A methionine near the end of a helix, with tyrosines and prolines nearby, marked the site on this target, a lysozyme from Morganellaceae.

Target sequence: MSDSKMPSSDEILKGYAEMINQPDPRLYDALATVHGNHSTPITVSVSGVIYSGIMVSERVWLEENLKLIQKTDFEYKQSHVDYYNDLISEYDANPHRPAIALHMKDVKIISHPTADMPIFLWRIRIDRVDAFNIGRMP

Starting design, a helical minibinder of 76 residues: SVMLKVVKIILKLMLKENKGISVFYAKYVVHKVGEYFGFSDEDVKKVRAKIEEIAEKSKNPSKLITEEEVEKYLPV

That methionine, target Met19, met both the first and second helices of the binder. Every structure and binding outcome here was a prediction, with no measurement behind it. Each round mutated the incumbent, the best binder design so far.

## Round 1

With p.Leu13Lys/p.Tyr28His, the design ranked about the same, and neither mutation was kept. Lys13 stayed against target Tyr16, adding a backbone hydrogen bond. His28 hydrogen-bonded to target Tyr28 but left target Pro23, so polar gains may have offset lost hydrophobic contact.

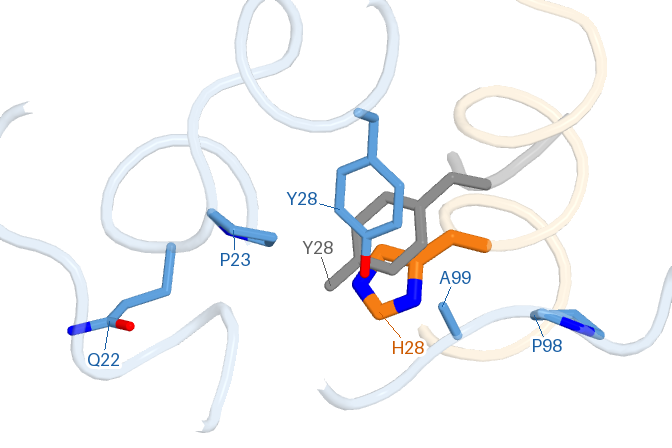
Binder p.Tyr28His, old side chain gray and new orange, with target residues including Pro23 and Tyr28 in blue. Here and below, any dashes link polar atoms that lie close in one sampled model; the text counts only contacts that most of the models share.

## Round 2

The p.Lys5Phe/p.Val6Met/p.Leu13Phe variant was predicted to bind worse and was dropped. The original first-helix residues had covered target Met6, Pro7, Ile12 and Tyr16. The variant could not be placed reliably, leaving the cause unclear.

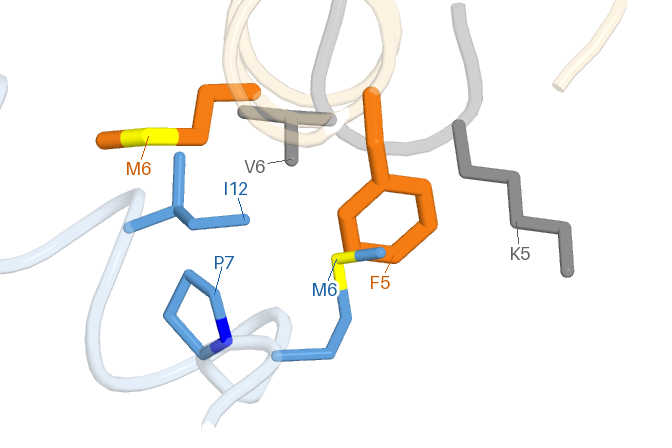
Binder p.Lys5Phe/p.Val6Met with target Met6, Pro7 and Ile12.

## Round 3

Together, p.Phe24Leu/p.Phe39Tyr/p.Glu52Leu were predicted to boost binding and entered the incumbent. On the second helix, Phe24 had touched target Ala32, whereas Leu24 reached target Tyr28, Leu31 and Ala99. Loop residue Tyr39 stayed peripheral, and third-helix Leu52 found target His96. Added nonpolar contact may have outweighed the lost hydrogen bond from binder Ser22 to target Asp29.

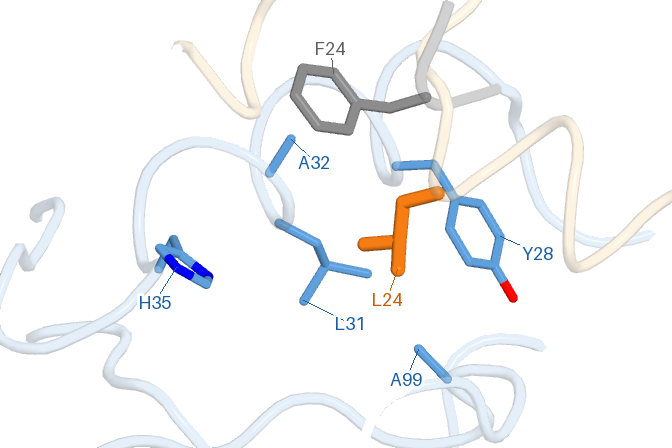
Binder p.Phe24Leu with target Tyr28, Leu31, Ala32 and Ala99.

## Round 4

The pair p.Gly20Arg/p.Lys32Val ranked better and was kept. Loop position 20 retained its backbone hydrogen bond to target Arg26, and position 32 still met target Met19. These contacts explained little, though uncharged valine may have suited methionine better.

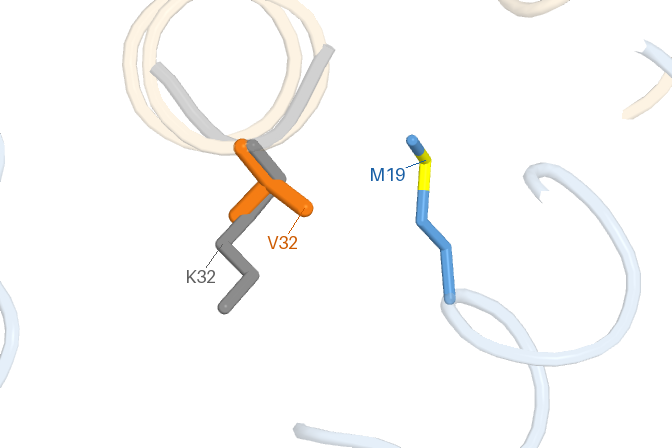
Binder p.Lys32Val with target Met19.

## Round 5

Introducing p.Leu24Ile/p.Tyr28Val gave a poorer predicted binder, so the incumbent stood. Ile24 lost target Ala99, while Val28 gave up target Pro23 and a hydrogen bond to target Gln22. Both side chains branch close to the backbone, which may have limited their reach.

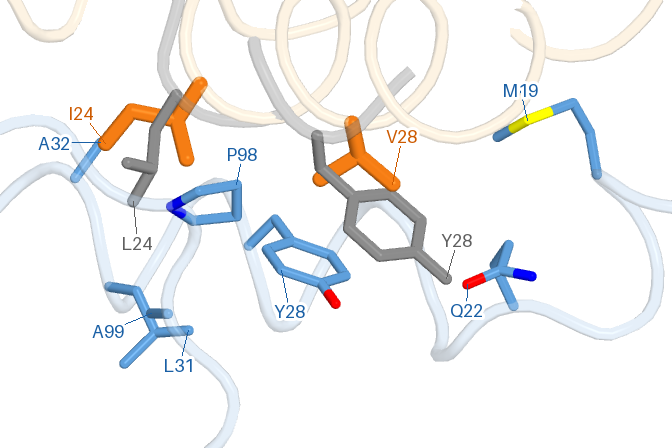
Binder p.Leu24Ile/p.Tyr28Val with target Gln22, Tyr28, Leu31 and Ala99.

## Round 6

On its own, p.Met14Val made a better predicted binder, the new incumbent. The shorter first-helix side chain kept target Tyr16 but released target Met19, as did binder Val32. Elsewhere, binder Asn18 gained target Pro25 and binder Val33 gained target Ile20, suggesting that less bulk let the helices settle differently.

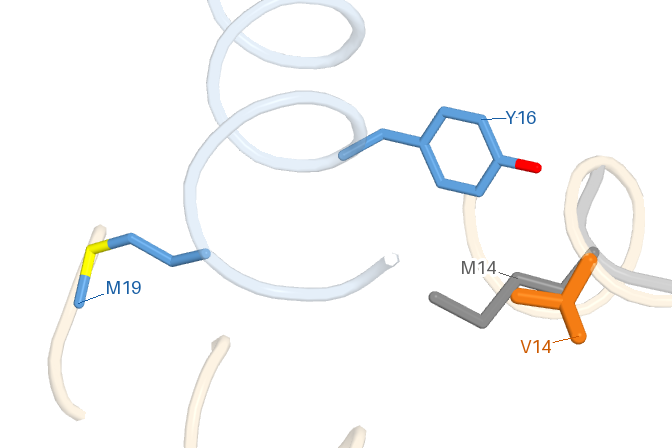
Binder p.Met14Val with target Tyr16 and Met19.

## Round 7

The p.Val2Phe/p.Tyr25Ile variant ranked far worse and was discarded. Val2 had touched target Met6, while Tyr25 had rested against target Pro25 and Tyr28 and hydrogen-bonded to the backbone of target Ile20. No dependable arrangement emerged, perhaps because isoleucine offers neither ring nor hydroxyl.

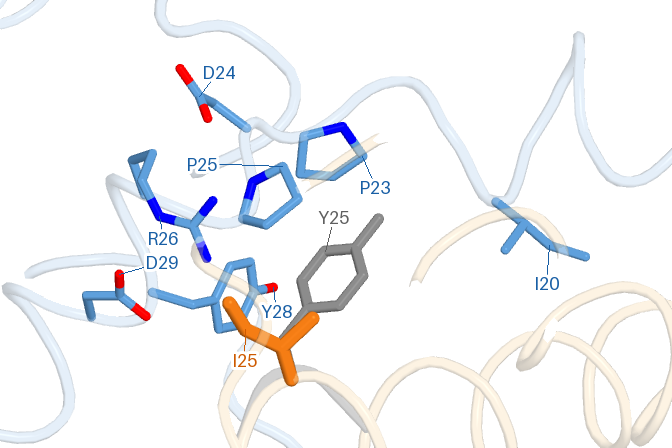
Binder p.Tyr25Ile, laid onto the incumbent's pose, with target Ile20, Pro25 and Tyr28.

## Round 8

Combining p.Tyr25Val/p.Lys27His was predicted to diminish binding greatly, and the incumbent remained. The variant's placement was uncertain. Because Lys27 had only grazed target Pro95, His96 and Pro98, losing binder Tyr25 seemed the likelier cause.

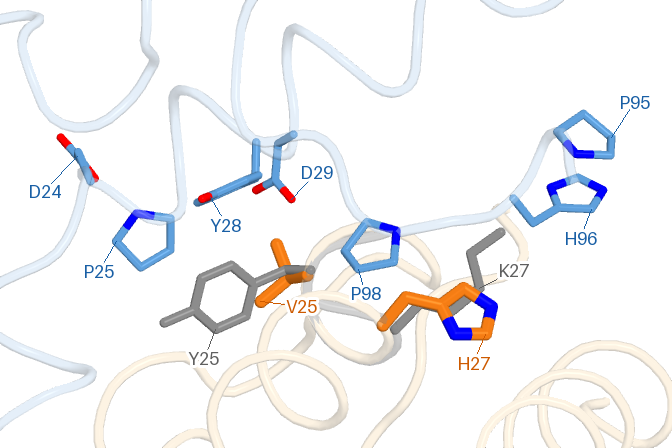
Binder p.Tyr25Val/p.Lys27His with target Pro25, Tyr28 and His96.

## Round 9

With p.Leu13Trp/p.Glu17Leu, the design was predicted to bind far worse and was set aside. Binder Leu13 had contacted the target's own Leu13 and Tyr16, with a backbone hydrogen bond to the latter, while Glu17 had skimmed target Tyr16 and Asn21. Tryptophan may have been too bulky, but no trustworthy complex was available to show this.

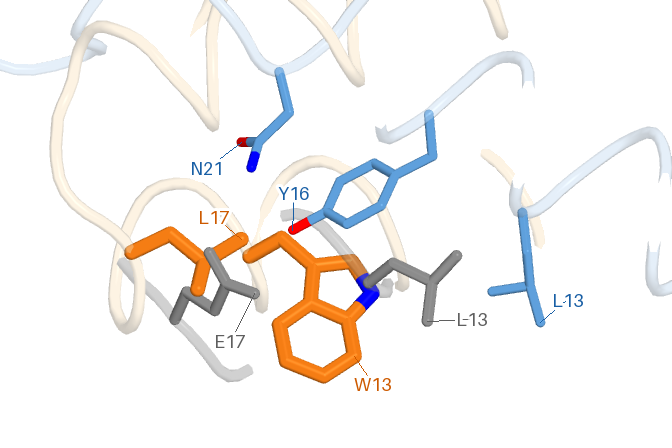
Binder p.Leu13Trp/p.Glu17Leu, laid onto the incumbent's pose, with target Leu13, Tyr16 and Asn21.

## Round 10

The p.Lys5Asp/p.Lys27Trp variant was a far poorer predicted binder and was not kept. Asp5 still met target Met6. Trp27 engaged target His96 as binder Arg48 left it, and binder Val32 and Val33 lost target Ile20. Removing positive charge may also have hurt, given the target's many acidic residues.

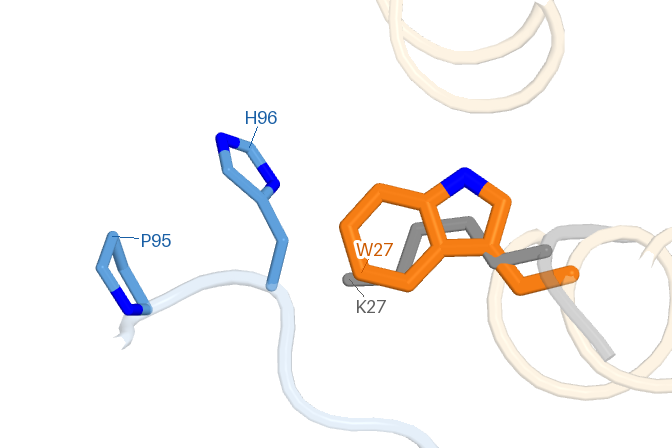
Binder p.Lys27Trp with target Pro95 and His96.

## Round 11

A design carrying p.Asn18Phe/p.Tyr28Leu was predicted to bind better and became the incumbent. Phe18, late in the first helix, kept target Pro25 and added target Ile20 and a backbone hydrogen bond to target Arg26. Leu28 kept target Tyr28, trading target Pro23 and a hydrogen bond to the target backbone for packing against target Met19 and Gln22. Broader hydrophobic coverage plausibly helped, though neither mutation was tested alone.

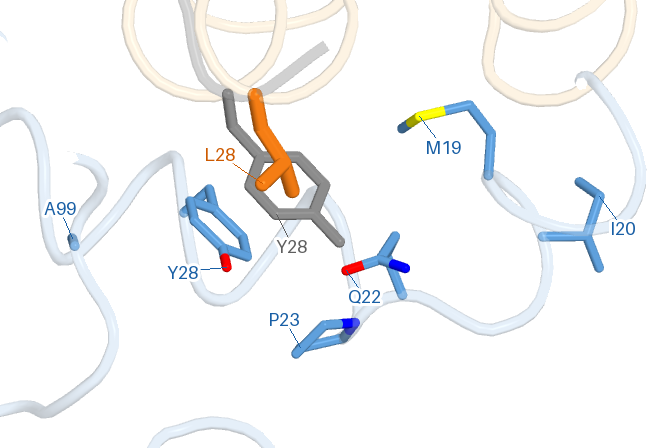
Binder p.Tyr28Leu with target Met19, Gln22, Pro23 and Tyr28.

## Round 12

The trio p.Leu24Phe/p.Tyr36Trp/p.Ser40Asn ranked far worse and was rejected. Phe24 retained target Ala32 but lost target Tyr28 and Leu31. Trp36 kept tyrosine's partners, target Lys14, Gly15 and Glu18, and loop position 40 made no lasting contact. As in round 3, leucine appeared to fit position 24 better.

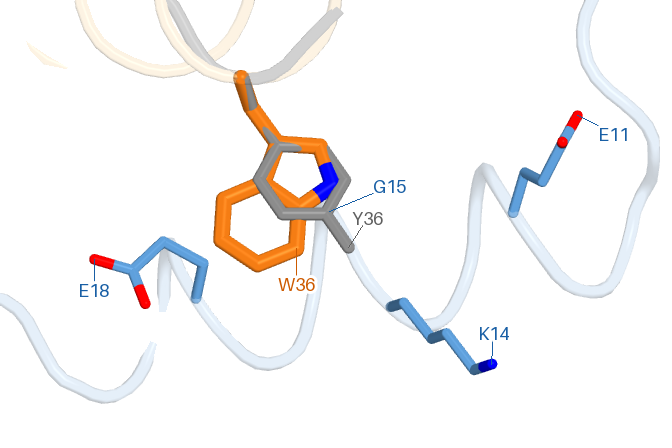
Binder p.Tyr36Trp with target Lys14, Gly15 and Glu18.

## Round 13

Jointly, p.Ser1Arg/p.Arg48Glu/p.Leu52Arg were predicted to diminish binding, leaving the incumbent in place. Arg48 had lain against target His96, which Glu48 and Arg52 merely brushed, and Arg1 lost a faint contact with target Asp3. The shorter, acidic Glu48 may have covered the histidine less well.

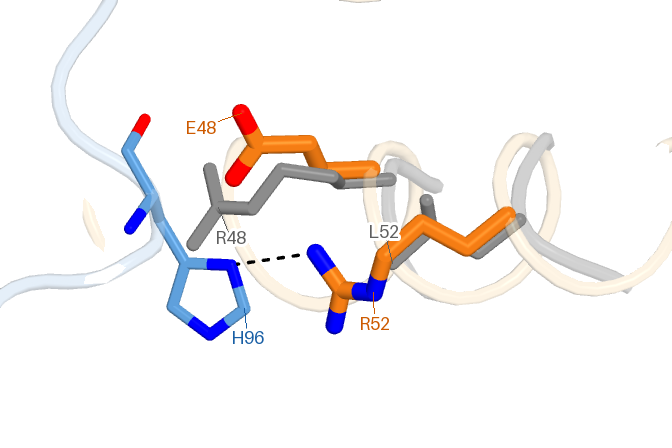
Binder p.Arg48Glu/p.Leu52Arg with target His96.

## Round 14

Applying p.Phe37Asp/p.Asp43Asn/p.Arg48Lys produced a much poorer predicted binder, which was dropped. Phe37 had covered target Pro7, Glu11 and Gly15, Asp43 had sat near the like-charged target Asp3, and Arg48 had met target His96. The variant found no convincing orientation, possibly because an acid replaced a ring beside target Glu11.

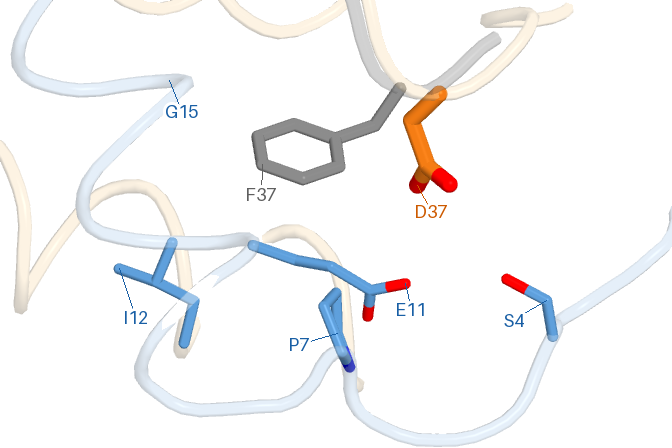
Binder p.Phe37Asp, laid onto the incumbent's pose, with target Pro7, Glu11 and Gly15.

## Round 15

With p.Met3Tyr/p.Tyr25Ile/p.Phe37Met, the design ranked far worse, and the incumbent held. Its binding geometry was unresolved. Met3 had scarcely reached target Asp3, so the likelier losses were the rings of Phe37 and Tyr25, the latter having contacted target Met19, Pro25 and Tyr28.

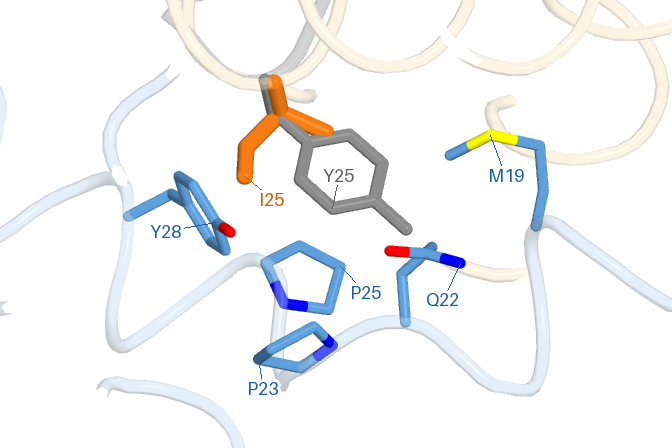
Binder p.Tyr25Ile, laid onto the incumbent's pose, with target Met19, Pro25 and Tyr28.

## Round 16

The p.Leu28Trp/p.Tyr36Thr variant was predicted to bind much worse and was discarded. Trp28 added target Pro23 and a hydrogen bond to target Tyr28, but Thr36 lost target Lys14, Gly15 and Glu18. Glycine leaves a flat patch on a helix, which threonine was probably too short to cover.

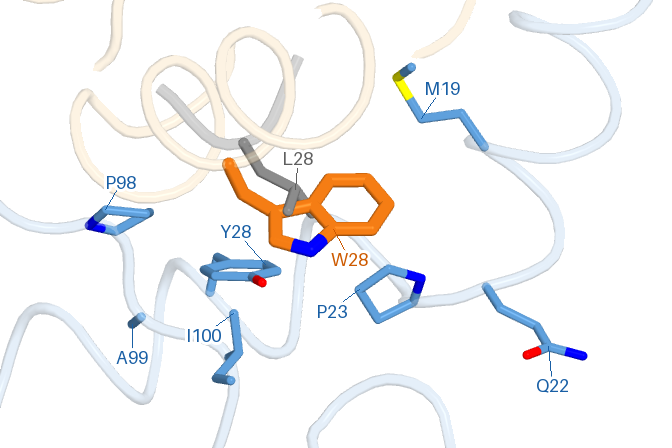
Binder p.Leu28Trp with target Met19, Gln22, Pro23 and Tyr28.

## Round 17

Alone, p.Ile9Met left predicted binding essentially unchanged and was not adopted. Met9 kept target Ile12 and reached target Met6. Binder Val6 gained target Ile12 while binder Ile10 lost target Ile12 and Tyr16, apparently an even exchange.

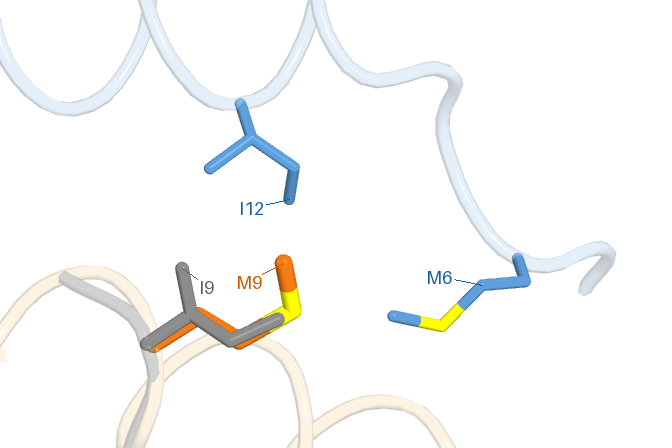
Binder p.Ile9Met with target Met6 and Ile12.

## What the predictions favored

The round 11 incumbent was the best design and ranked far better than the start. It carried p.Met14Val/p.Asn18Phe/p.Gly20Arg/p.Phe24Leu/p.Tyr28Leu/p.Lys32Val/p.Phe39Tyr/p.Glu52Leu.

Final sequence: SVMLKVVKIILKLVLKEFKRISVLYAKLVVHVVGEYFGYSDEDVKKVRAKILEIAEKSKNPSKLITEEEVEKYLPV

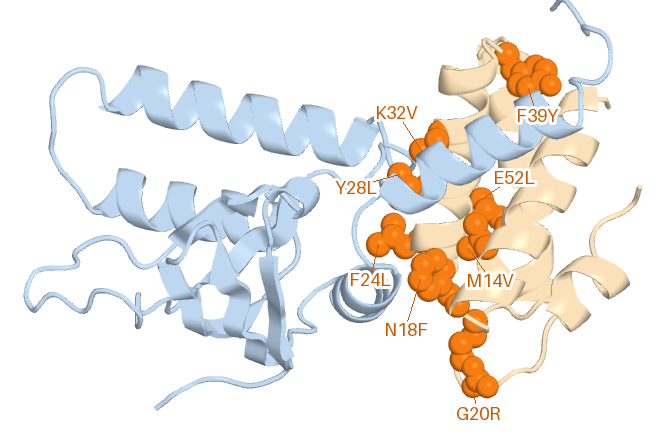
The final complex, target pale blue and binder pale orange, with side chains that differ from the start as orange spheres.

The predictions favored a largely hydrophobic binder face around target Tyr16, Met19 and Tyr28. Only valine at binder position 14 was isolated as an improvement, so the other preferences were inferred from grouped mutations. These pointed to leucines at binder positions 24 and 28 against target Tyr28, valine at 32 against target Met19, and phenylalanine at 18 over target Ile20 and Pro25.

They also favored keeping binder Tyr25, with its ring and its hydrogen bond to the target backbone, binder Tyr36 and Phe37 over target Gly15, and binder Arg48 beside target His96. The binder changes they disfavored were large aromatics at position 13, phenylalanine at 24, acids at 5, 37 or 48, and loss of the rings at 25, 36 or 37.